The target is a RiboL-PSP-HEPN domain-containing protein from Lentisphaerota.

Target sequence: MISLRRTYKFARNRINQLRASAPPDEAFVLTMFFVEKIIRRTLLQLMIRSGMTLADAVVAMKKLKGIWAVKNAWHKYDPANRDLEAVIGKAHWDVIADSATKRNDLVHGSGNEGQRVYSQVLTPLIASLDQIRQTFTGEYKYAGWRGMKDAAGNPL

Starting binder, a nanobody, with each chain numbered sequentially from its first residue: QVQLQESGGGLVQSGGSLRLSCAASRNSTLKYETGWYRQAPGNQRELVASILSVGLPLYVDSVKGRFTISRDIAENTVYLQMNSLNPEDTAVYYCKGPVQLGGSLERYWGKGTQVTVSS

A model of the two together, with the target as the first chain:
Amino acid sequence: MISLRRTYKFARNRINQLRASAPPDEAFVLTMFFVEKIIRRTLLQLMIRSGMTLADAVVAMKKLKGIWAVKNAWHKYDPANRDLEAVIGKAHWDVIADSATKRNDLVHGSGNEGQRVYSQVLTPLIASLDQIRQTFTGEYKYAGWRGMKDAAGNPL
Amino acid sequence: QVQLQESGGGLVQSGGSLRLSCAASRNSTLKYETGWYRQAPGNQRELVASILSVGLPLYVDSVKGRFTISRDIAENTVYLQMNSLNPEDTAVYYCKGPVQLGGSLERYWGKGTQVTVSS
């Protein structure tokens, strides 16, 4: 299991290493893992800020199966009641949603996309990972990496 | 079950052209990455071309300059224009793309359309 206590810089370095030395689908899967993880961790932080205990927020997060469920739940916890697509923008949401379907195909063996497809989709997916960090930092002062806080602002 | 519907296959002479269409039902969206694949008898299904969510096309080397993939979002359709066909292009052609099922988006194959190129 990849640690969730790592920094953005550490994660990007890992992606760059795999991109340089491994088949494109491996770097793609790792990148999609971080994208989904920082999105889910950011929603968890928003749930805590809305008054949920960490335990209740973790239970609620477990009920959200897949990235579309997370997208559709986002408005409940966003300070301006926006869904995730509204926050990160249509272009980045489309890249993430498309990439999630391709990651699911890889995991379940549902098709042969070819390494060239993964190489091509990896570039915009990395751009979306980078943009989400900037957007979440600006919107929430937290982007899904280390430093999650409780309702009082204390480190978790 | 929601299906992707291929059409436009047929018999054509070497050097000819065909235009394949991949139409999605109301439950589907082809604004995401969608690909055309082909399978000749005795072979594995192989990628031919794909079009990314940002509209960027990808082609395998054997079809570059002869095939063009395109998308019409308003028609919910992806096309494969196939020019300068040769007998090696003979195959069943399939599209693959996302289908919305309930609360999830998953990728499905179409049923396929036969392309036969005579010498």

Nothing here has been tested in a binding experiment; the structures and the effects of the changes are all computed by structure prediction.

## Candidate 1: Lys31Arg

The change is in the first binding loop, CDR1, where one positively charged side chain replaces another. The starting binder has no reliably predicted placement on the target, so what Lys31 touches cannot be said.

The binder with Lys31Arg is predicted to outbind the template, and it becomes the new template. Arg31 forms salt bridges with the target's Glu85 and Asp94 and lies against Asp94 and Lys90, although Lys90 carries the same charge. A likely reason for the gain is that arginine keeps lysine's charge on a larger group, which can engage both acids at once.

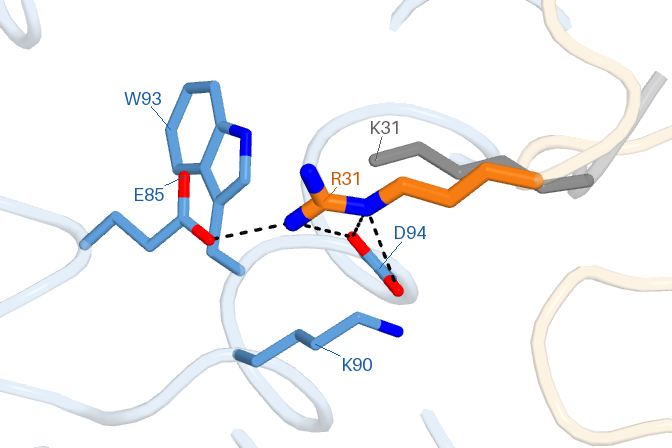
Close-up of Lys31Arg, with the old side chain in gray, the new one in orange and the target's Glu85, Lys90, Trp93 and Asp94 in blue. Throughout, dashed lines are the polar contacts of just the one model drawn; the text goes by what most predictions agree on, which may be fewer bonds.

## Candidate 2: Glu33Asp + Leu56Arg + Leu58Tyr

Glu33 is in CDR1. Its backbone hydrogen-bonds to the target's Asp98, and its side chain forms a salt bridge with Lys102. It also rests against Asp98 and sits near Glu113, both of which share its negative charge. Leu56 and Leu58, in CDR2, each lie against Gln120.

For Glu33Asp + Leu56Arg + Leu58Tyr, predicted binding is far lower, and the template stays. The model no longer places the binder with confidence, so there are no new contacts to read. Aspartate keeps the charge on a shorter side chain, while the other two changes replace greasy residues with more polar ones. Any of these could hurt, and the trial cannot say which does.

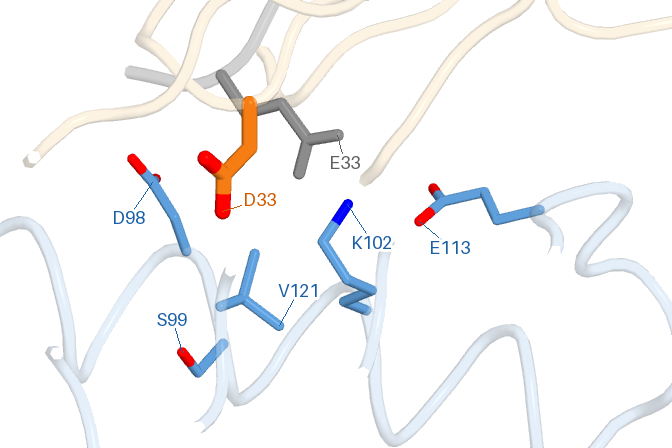
Close-up of Glu33Asp, with the target's Asp98, Ser99, Lys102, Glu113 and Val121.

## Candidate 3: Leu101Arg + Ser104Gly + Arg107Gln

All three positions are in CDR3. Leu101 and Ser104 have no steady contact with the target. Arg107 forms a salt bridge with the target's Asp105 and rests against Thr101.

Against the template, Leu101Arg + Ser104Gly + Arg107Gln is predicted to leave the binder a better one, and all three changes are carried forward. Arg101 still finds no steady partner, Gly104 grazes Trp68, and Gln107 keeps Thr101 but gives up the salt bridge. These contacts do not explain the gain, and the credit cannot be divided among the three.

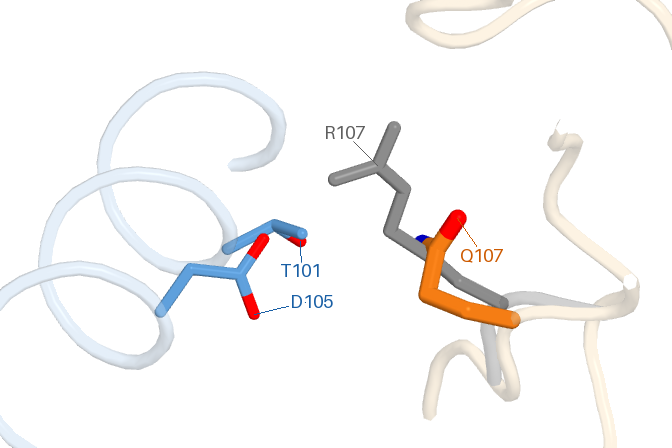
Close-up of Arg107Gln, with the target's Thr101 and Asp105.

## Candidate 4: Gly103Tyr

Gly103 is also in CDR3. It has no side chain to offer, but its backbone hydrogen-bonds to the target's Asn72.

The thing to know about Gly103Tyr is that it is predicted to weaken the interaction with the target, plainly though not drastically. The template stays. Tyr103 lies against Asn72, but the hydrogen bond is gone, and Glu33 no longer rests against Asp98. The likely problem is size: a large ring now occupies a spot where glycine took up almost no room.

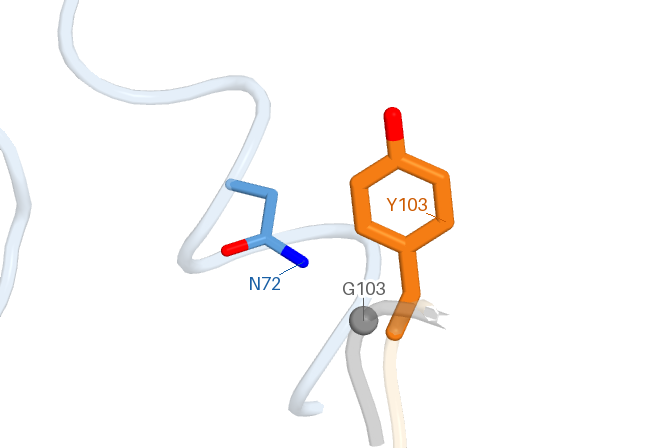
Close-up of Gly103Tyr, with the target's Asn72.

## Candidate 5: Tyr32Ser

Tyr32, in CDR1, lies against the target's Trp68, Asp94 and Ala97 and hydrogen-bonds to Trp93.

The binder with Tyr32Ser is predicted to fall far short of the template, which stays as it is. No dependable placement remains, so Ser32 has no contacts to report. Serine can still hydrogen-bond, but it is small and lacks the aromatic ring, so it probably cannot cover the same surface.

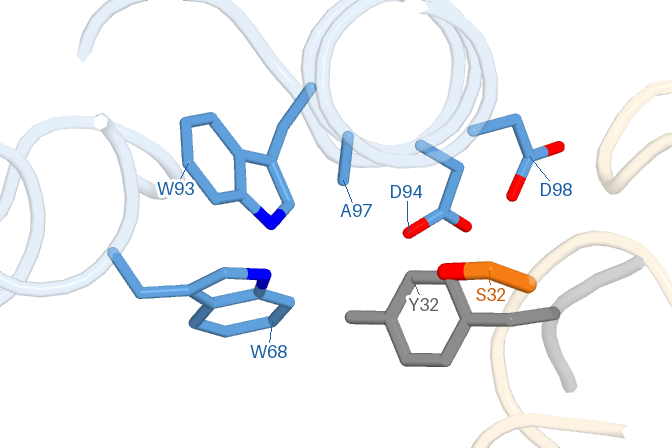
Close-up of Tyr32Ser, with the target's Trp68, Trp93, Asp94, Ala97 and Asp98.

## Candidate 6: Arg31Lys + Leu52Phe + Val54Thr

The first change puts back the lysine of the starting binder, in place of the arginine that pairs with the target's Glu85 and Asp94. The other two are in CDR2, where Leu52 rests against Asp98 and Val121, and Val54 against Val95.

For Arg31Lys + Leu52Phe + Val54Thr, predicted binding is much lower, and the template stays. The placement is lost as well. The return to lysine fits the first candidate, where arginine is preferred, but phenylalanine is bulkier than leucine and threonine more polar than valine, so the blame is shared.

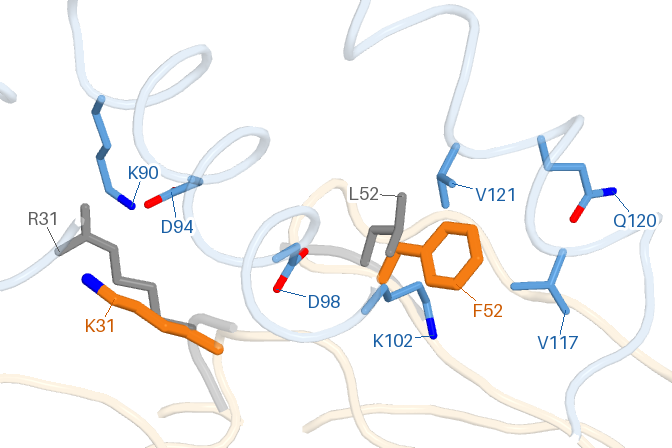
Close-up of Arg31Lys and Leu52Phe, with the target's Lys90, Asp94, Asp98, Lys102, Val117, Gln120 and Val121.

## Candidate 7: Glu33Lys + Leu52Asn + Gly104Tyr

Here the charge of Glu33 is reversed, at the position that bridges to the target's Lys102 and hydrogen-bonds to Asp98. Leu52, against Asp98 and Val121, becomes polar. Gly104, which only grazes Trp68, gains a large ring.

Against the template, Glu33Lys + Leu52Asn + Gly104Tyr is predicted to leave the binder a far poorer one, and the template stays. With no trustworthy placement, new contacts cannot be named. A lysine at 33 would face Lys102 with a matching charge, but the other two changes may contribute just as much.

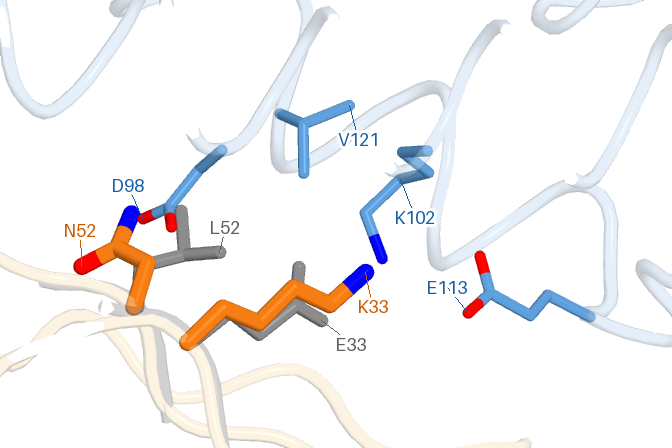
Close-up of Glu33Lys and Leu52Asn, laid onto the earlier design's pose, with the target's Asp98, Lys102, Glu113 and Val121.

## Candidate 8: Leu52Val + Leu58Arg + Gly104Leu

Leu52 again starts out against the target's Asp98 and Val121. Leu58, also in CDR2, lies against Gln120 and Val121, and Gly104 grazes Trp68.

The thing to know about Leu52Val + Leu58Arg + Gly104Leu is that it is predicted to weaken the interaction with the target severely. The template stays, and the binder's position can no longer be trusted. Leu58Arg puts a charge where a greasy side chain met Val121, which is a plausible cause but not an isolated one.

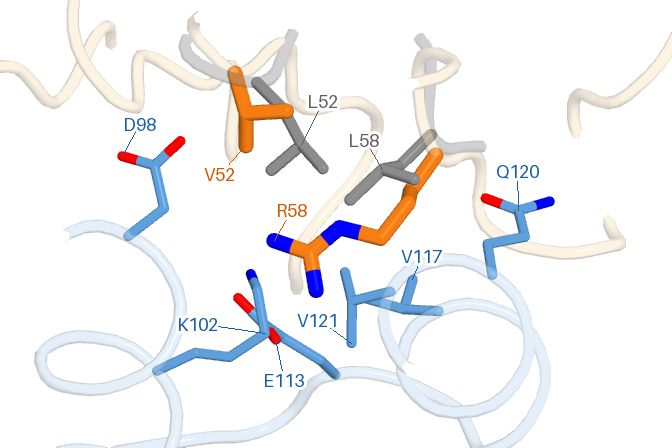
Close-up of Leu58Arg and Leu52Val, laid onto the earlier design's pose, with the target's Asp98, Lys102, Glu113, Val117, Gln120 and Val121.

## Candidate 9: Glu33Pro

This change stands alone. Glu33 still has its salt bridge to the target's Lys102, its backbone hydrogen bond to Asp98, and two acids, Asp98 and Glu113, close by.

The binder with Glu33Pro is predicted to do far worse than the template, which stays. The model finds no firm placement for it. Proline is uncharged, so it cannot replace the salt bridge to Lys102, and that is the likeliest reason.

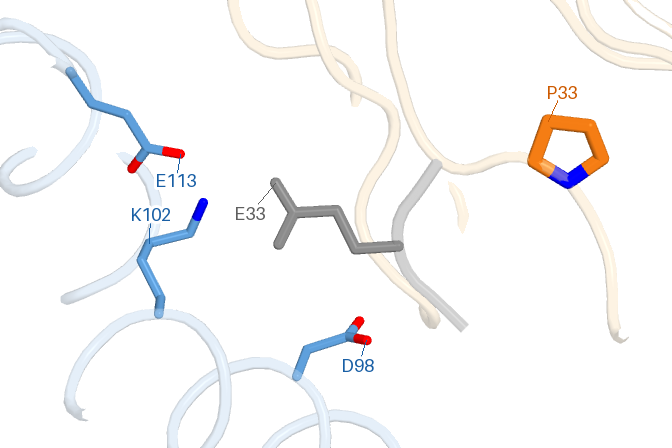
Close-up of Glu33Pro, laid onto the earlier design's pose, with the target's Asp98, Lys102 and Glu113.

## Candidate 10: Ser28Val

Ser28 is in CDR1 but has no steady contact with the target.

For Ser28Val, predicted binding is higher, and the change is carried into the template. Val28 does not reach the target either. The one recorded difference is a small loss: Glu33 no longer rests against Asp98, though it keeps its hydrogen bond and salt bridge. The contacts do not account for the improvement.

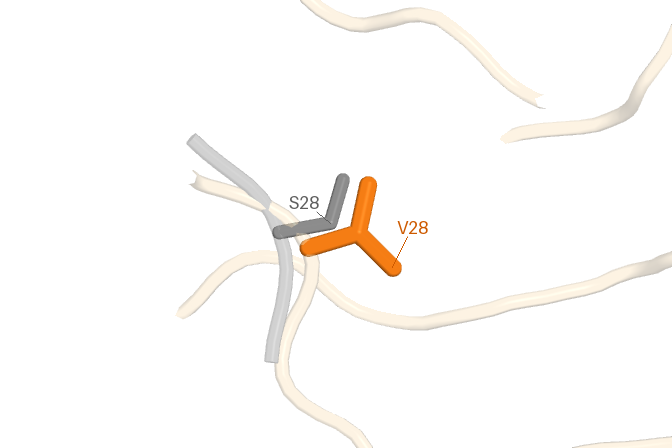
Close-up of Ser28Val, where no target residue is close enough to be drawn.

## Candidate 11: Glu33Lys

The charge reversal at Glu33 now comes by itself. Glu33 bridges to the target's Lys102 and hydrogen-bonds through its backbone to Asp98, with Glu113 nearby.

Against the template, Glu33Lys is predicted to leave the binder a far poorer one, so the template stays. The placement is lost again. Lysine might seem suited to the nearby Asp98 and Glu113, but it would also meet Lys102 with a like charge, and losing that salt bridge probably matters more.

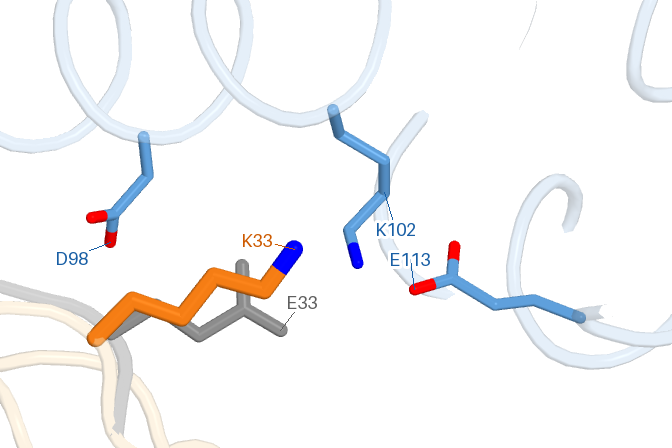
Close-up of Glu33Lys, laid onto the earlier design's pose, with the target's Asp98, Lys102 and Glu113.

## Candidate 12: Leu105Phe

Leu105, in CDR3, rests against the target's Trp68.

The thing to know about Leu105Phe is that it is predicted to weaken the interaction with the target greatly. The template stays. Phe105 still lies against Trp68, Gly103 regains its backbone hydrogen bond to Asn72, and Gln107 settles against Thr101. In exchange, Leu58 loses Val121, Asp61 loses Arg116 and Gln100 loses Trp68. The larger ring may shift the binder enough to cost those more distant contacts.

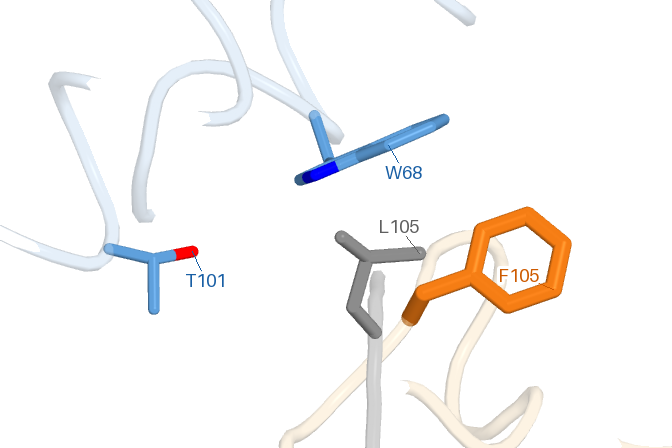
Close-up of Leu105Phe, with the target's Trp68 and Thr101.

## Candidate 13: Arg31Val + Tyr59His + Leu105Phe

Arg31 holds the target's Glu85 and Asp94. Tyr59, in CDR2, makes only slight contact with Arg116, Val117 and Gln120. Leu105 rests against Trp68.

The binder with Arg31Val + Tyr59His + Leu105Phe is predicted to underperform the template by a wide margin, and the template stays. No reliable placement survives. Leu105Phe is already harmful alone, and valine has no charge with which to hold the two acids, but the share of each change is unknown.

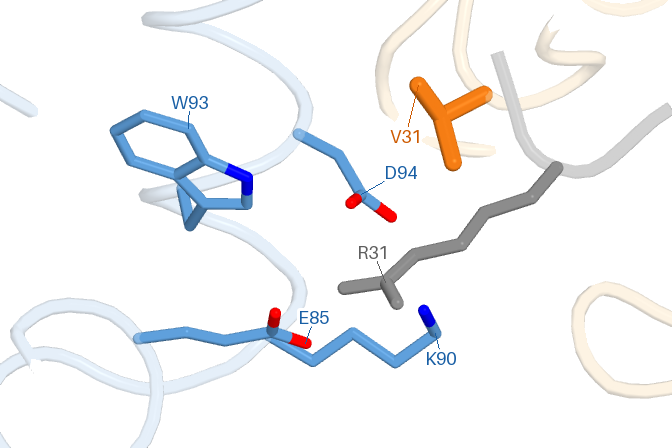
Close-up of Arg31Val, with the target's Glu85, Lys90, Trp93 and Asp94.

## Candidate 14: Tyr32Lys + Pro57Ser + Gly102Leu

Tyr32 covers the target's Trp68, Asp94 and Ala97 and hydrogen-bonds to Trp93. Pro57, in CDR2, and Gly102, in CDR3, only brush Gln120 and Asn72 respectively.

For Tyr32Lys + Pro57Ser + Gly102Leu, predicted binding is far lower, and the template stays. The binder again has no clear position. Losing the aromatic ring at 32 is the likeliest culprit, since Tyr32Ser does similar damage alone, but the other two changes are not cleared.

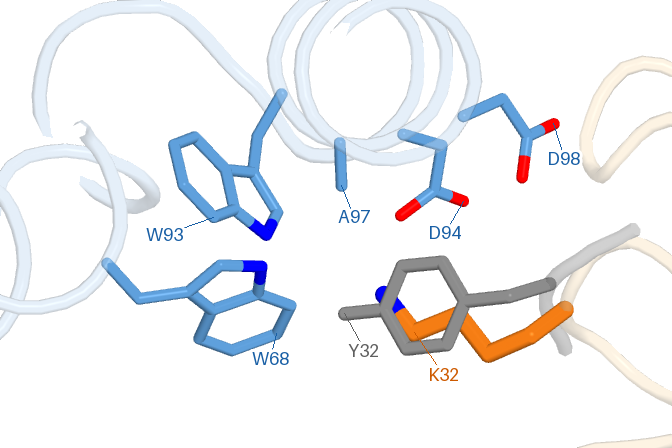
Close-up of Tyr32Lys, laid onto the earlier design's pose, with the target's Trp68, Trp93, Asp94, Ala97 and Asp98.

## Candidate 15: Gly104Ile + Leu105Ser + Gln107Thr

These three changes are in CDR3. Gly104 grazes the target's Trp68, Leu105 rests firmly against it, and Gln107 lightly touches Thr101.

Against the template, Gly104Ile + Leu105Ser + Gln107Thr is predicted to leave the binder a much poorer one, and the template stays. Ile104 has no steady contact, while Ser105 and Thr107 keep their predecessors' partners. Farther away, Leu47 loses Val117, Leu58 loses Val121 and Asp61 loses Arg116. Serine offers Trp68 less greasy surface than leucine, which may loosen the fit, though the three effects cannot be separated.

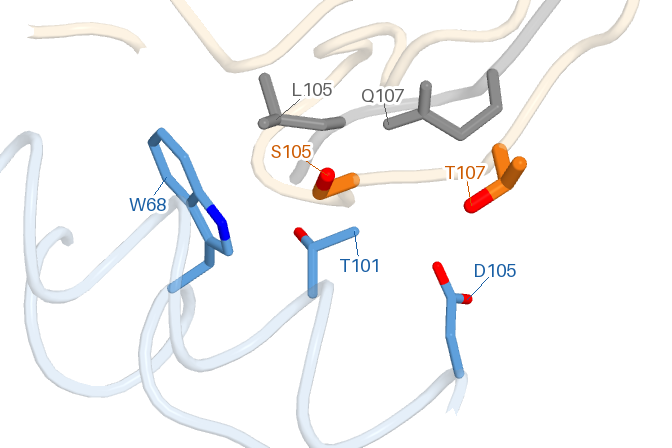
Close-up of Leu105Ser and Gln107Thr, with the target's Trp68, Thr101 and Asp105.

## The best design

The best design is the template set by Ser28Val. It also carries Lys31Arg, Leu101Arg, Ser104Gly and Arg107Gln, and it is predicted to bind far better than the starting binder. Its modelled placement is only moderately certain.

Final binder sequence: QVQLQESGGGLVQSGGSLRLSCAASRNVTLRYETGWYRQAPGNQRELVASILSVGLPLYVDSVKGRFTISRDIAENTVYLQMNSLNPEDTAVYYCKGPVQRGGGLEQYWGKGTQVTVSS

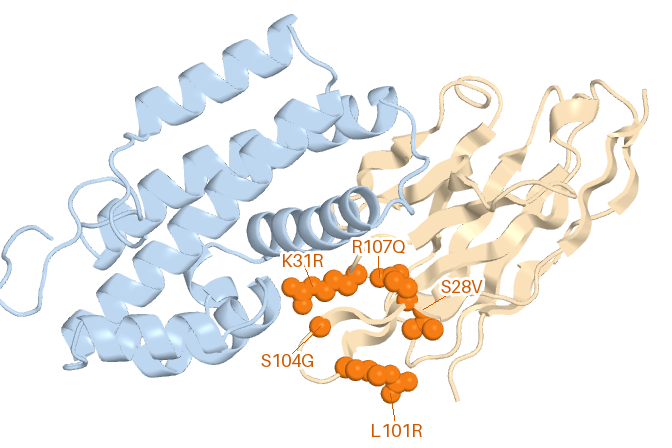
The whole final complex, with the target in pale blue, the binder in pale orange and the side chains that differ from the start as orange spheres.

## What this target wants from a binder

The predictions favor a binder that matches a mostly helical surface where charged patches sit beside greasy ones.

CDR1 has the clearest demands. Position 31 favors arginine, facing Glu85 and Asp94. Position 32 favors a tyrosine, whose ring covers Trp68 and Ala97. Position 33 favors glutamate, paired with Lys102: lysine and proline each fail there alone, and aspartate fails in company.

In CDR2, leucines at 52 and 58 suit the greasy ground around Val121. Every replacement tried there comes out far worse, but always alongside other changes, so this is a preference rather than a proven need. Ser53, which hydrogen-bonds to Asp94 and Asp98 in the final model, is never varied.

In CDR3, leucine at 105 suits Trp68. Phenylalanine fails there alone, and serine fails in company. Touching Trp68 is therefore not enough if contacts elsewhere are lost. Gly103 is best left small.

What to avoid, on these predictions, is a positive charge facing Lys102, the loss of the ring at 32, and added bulk at 103 or 105. The gains from Ser28Val and from the CDR3 trio have no explanation in the contacts, so they are better kept as observations than taught as rules.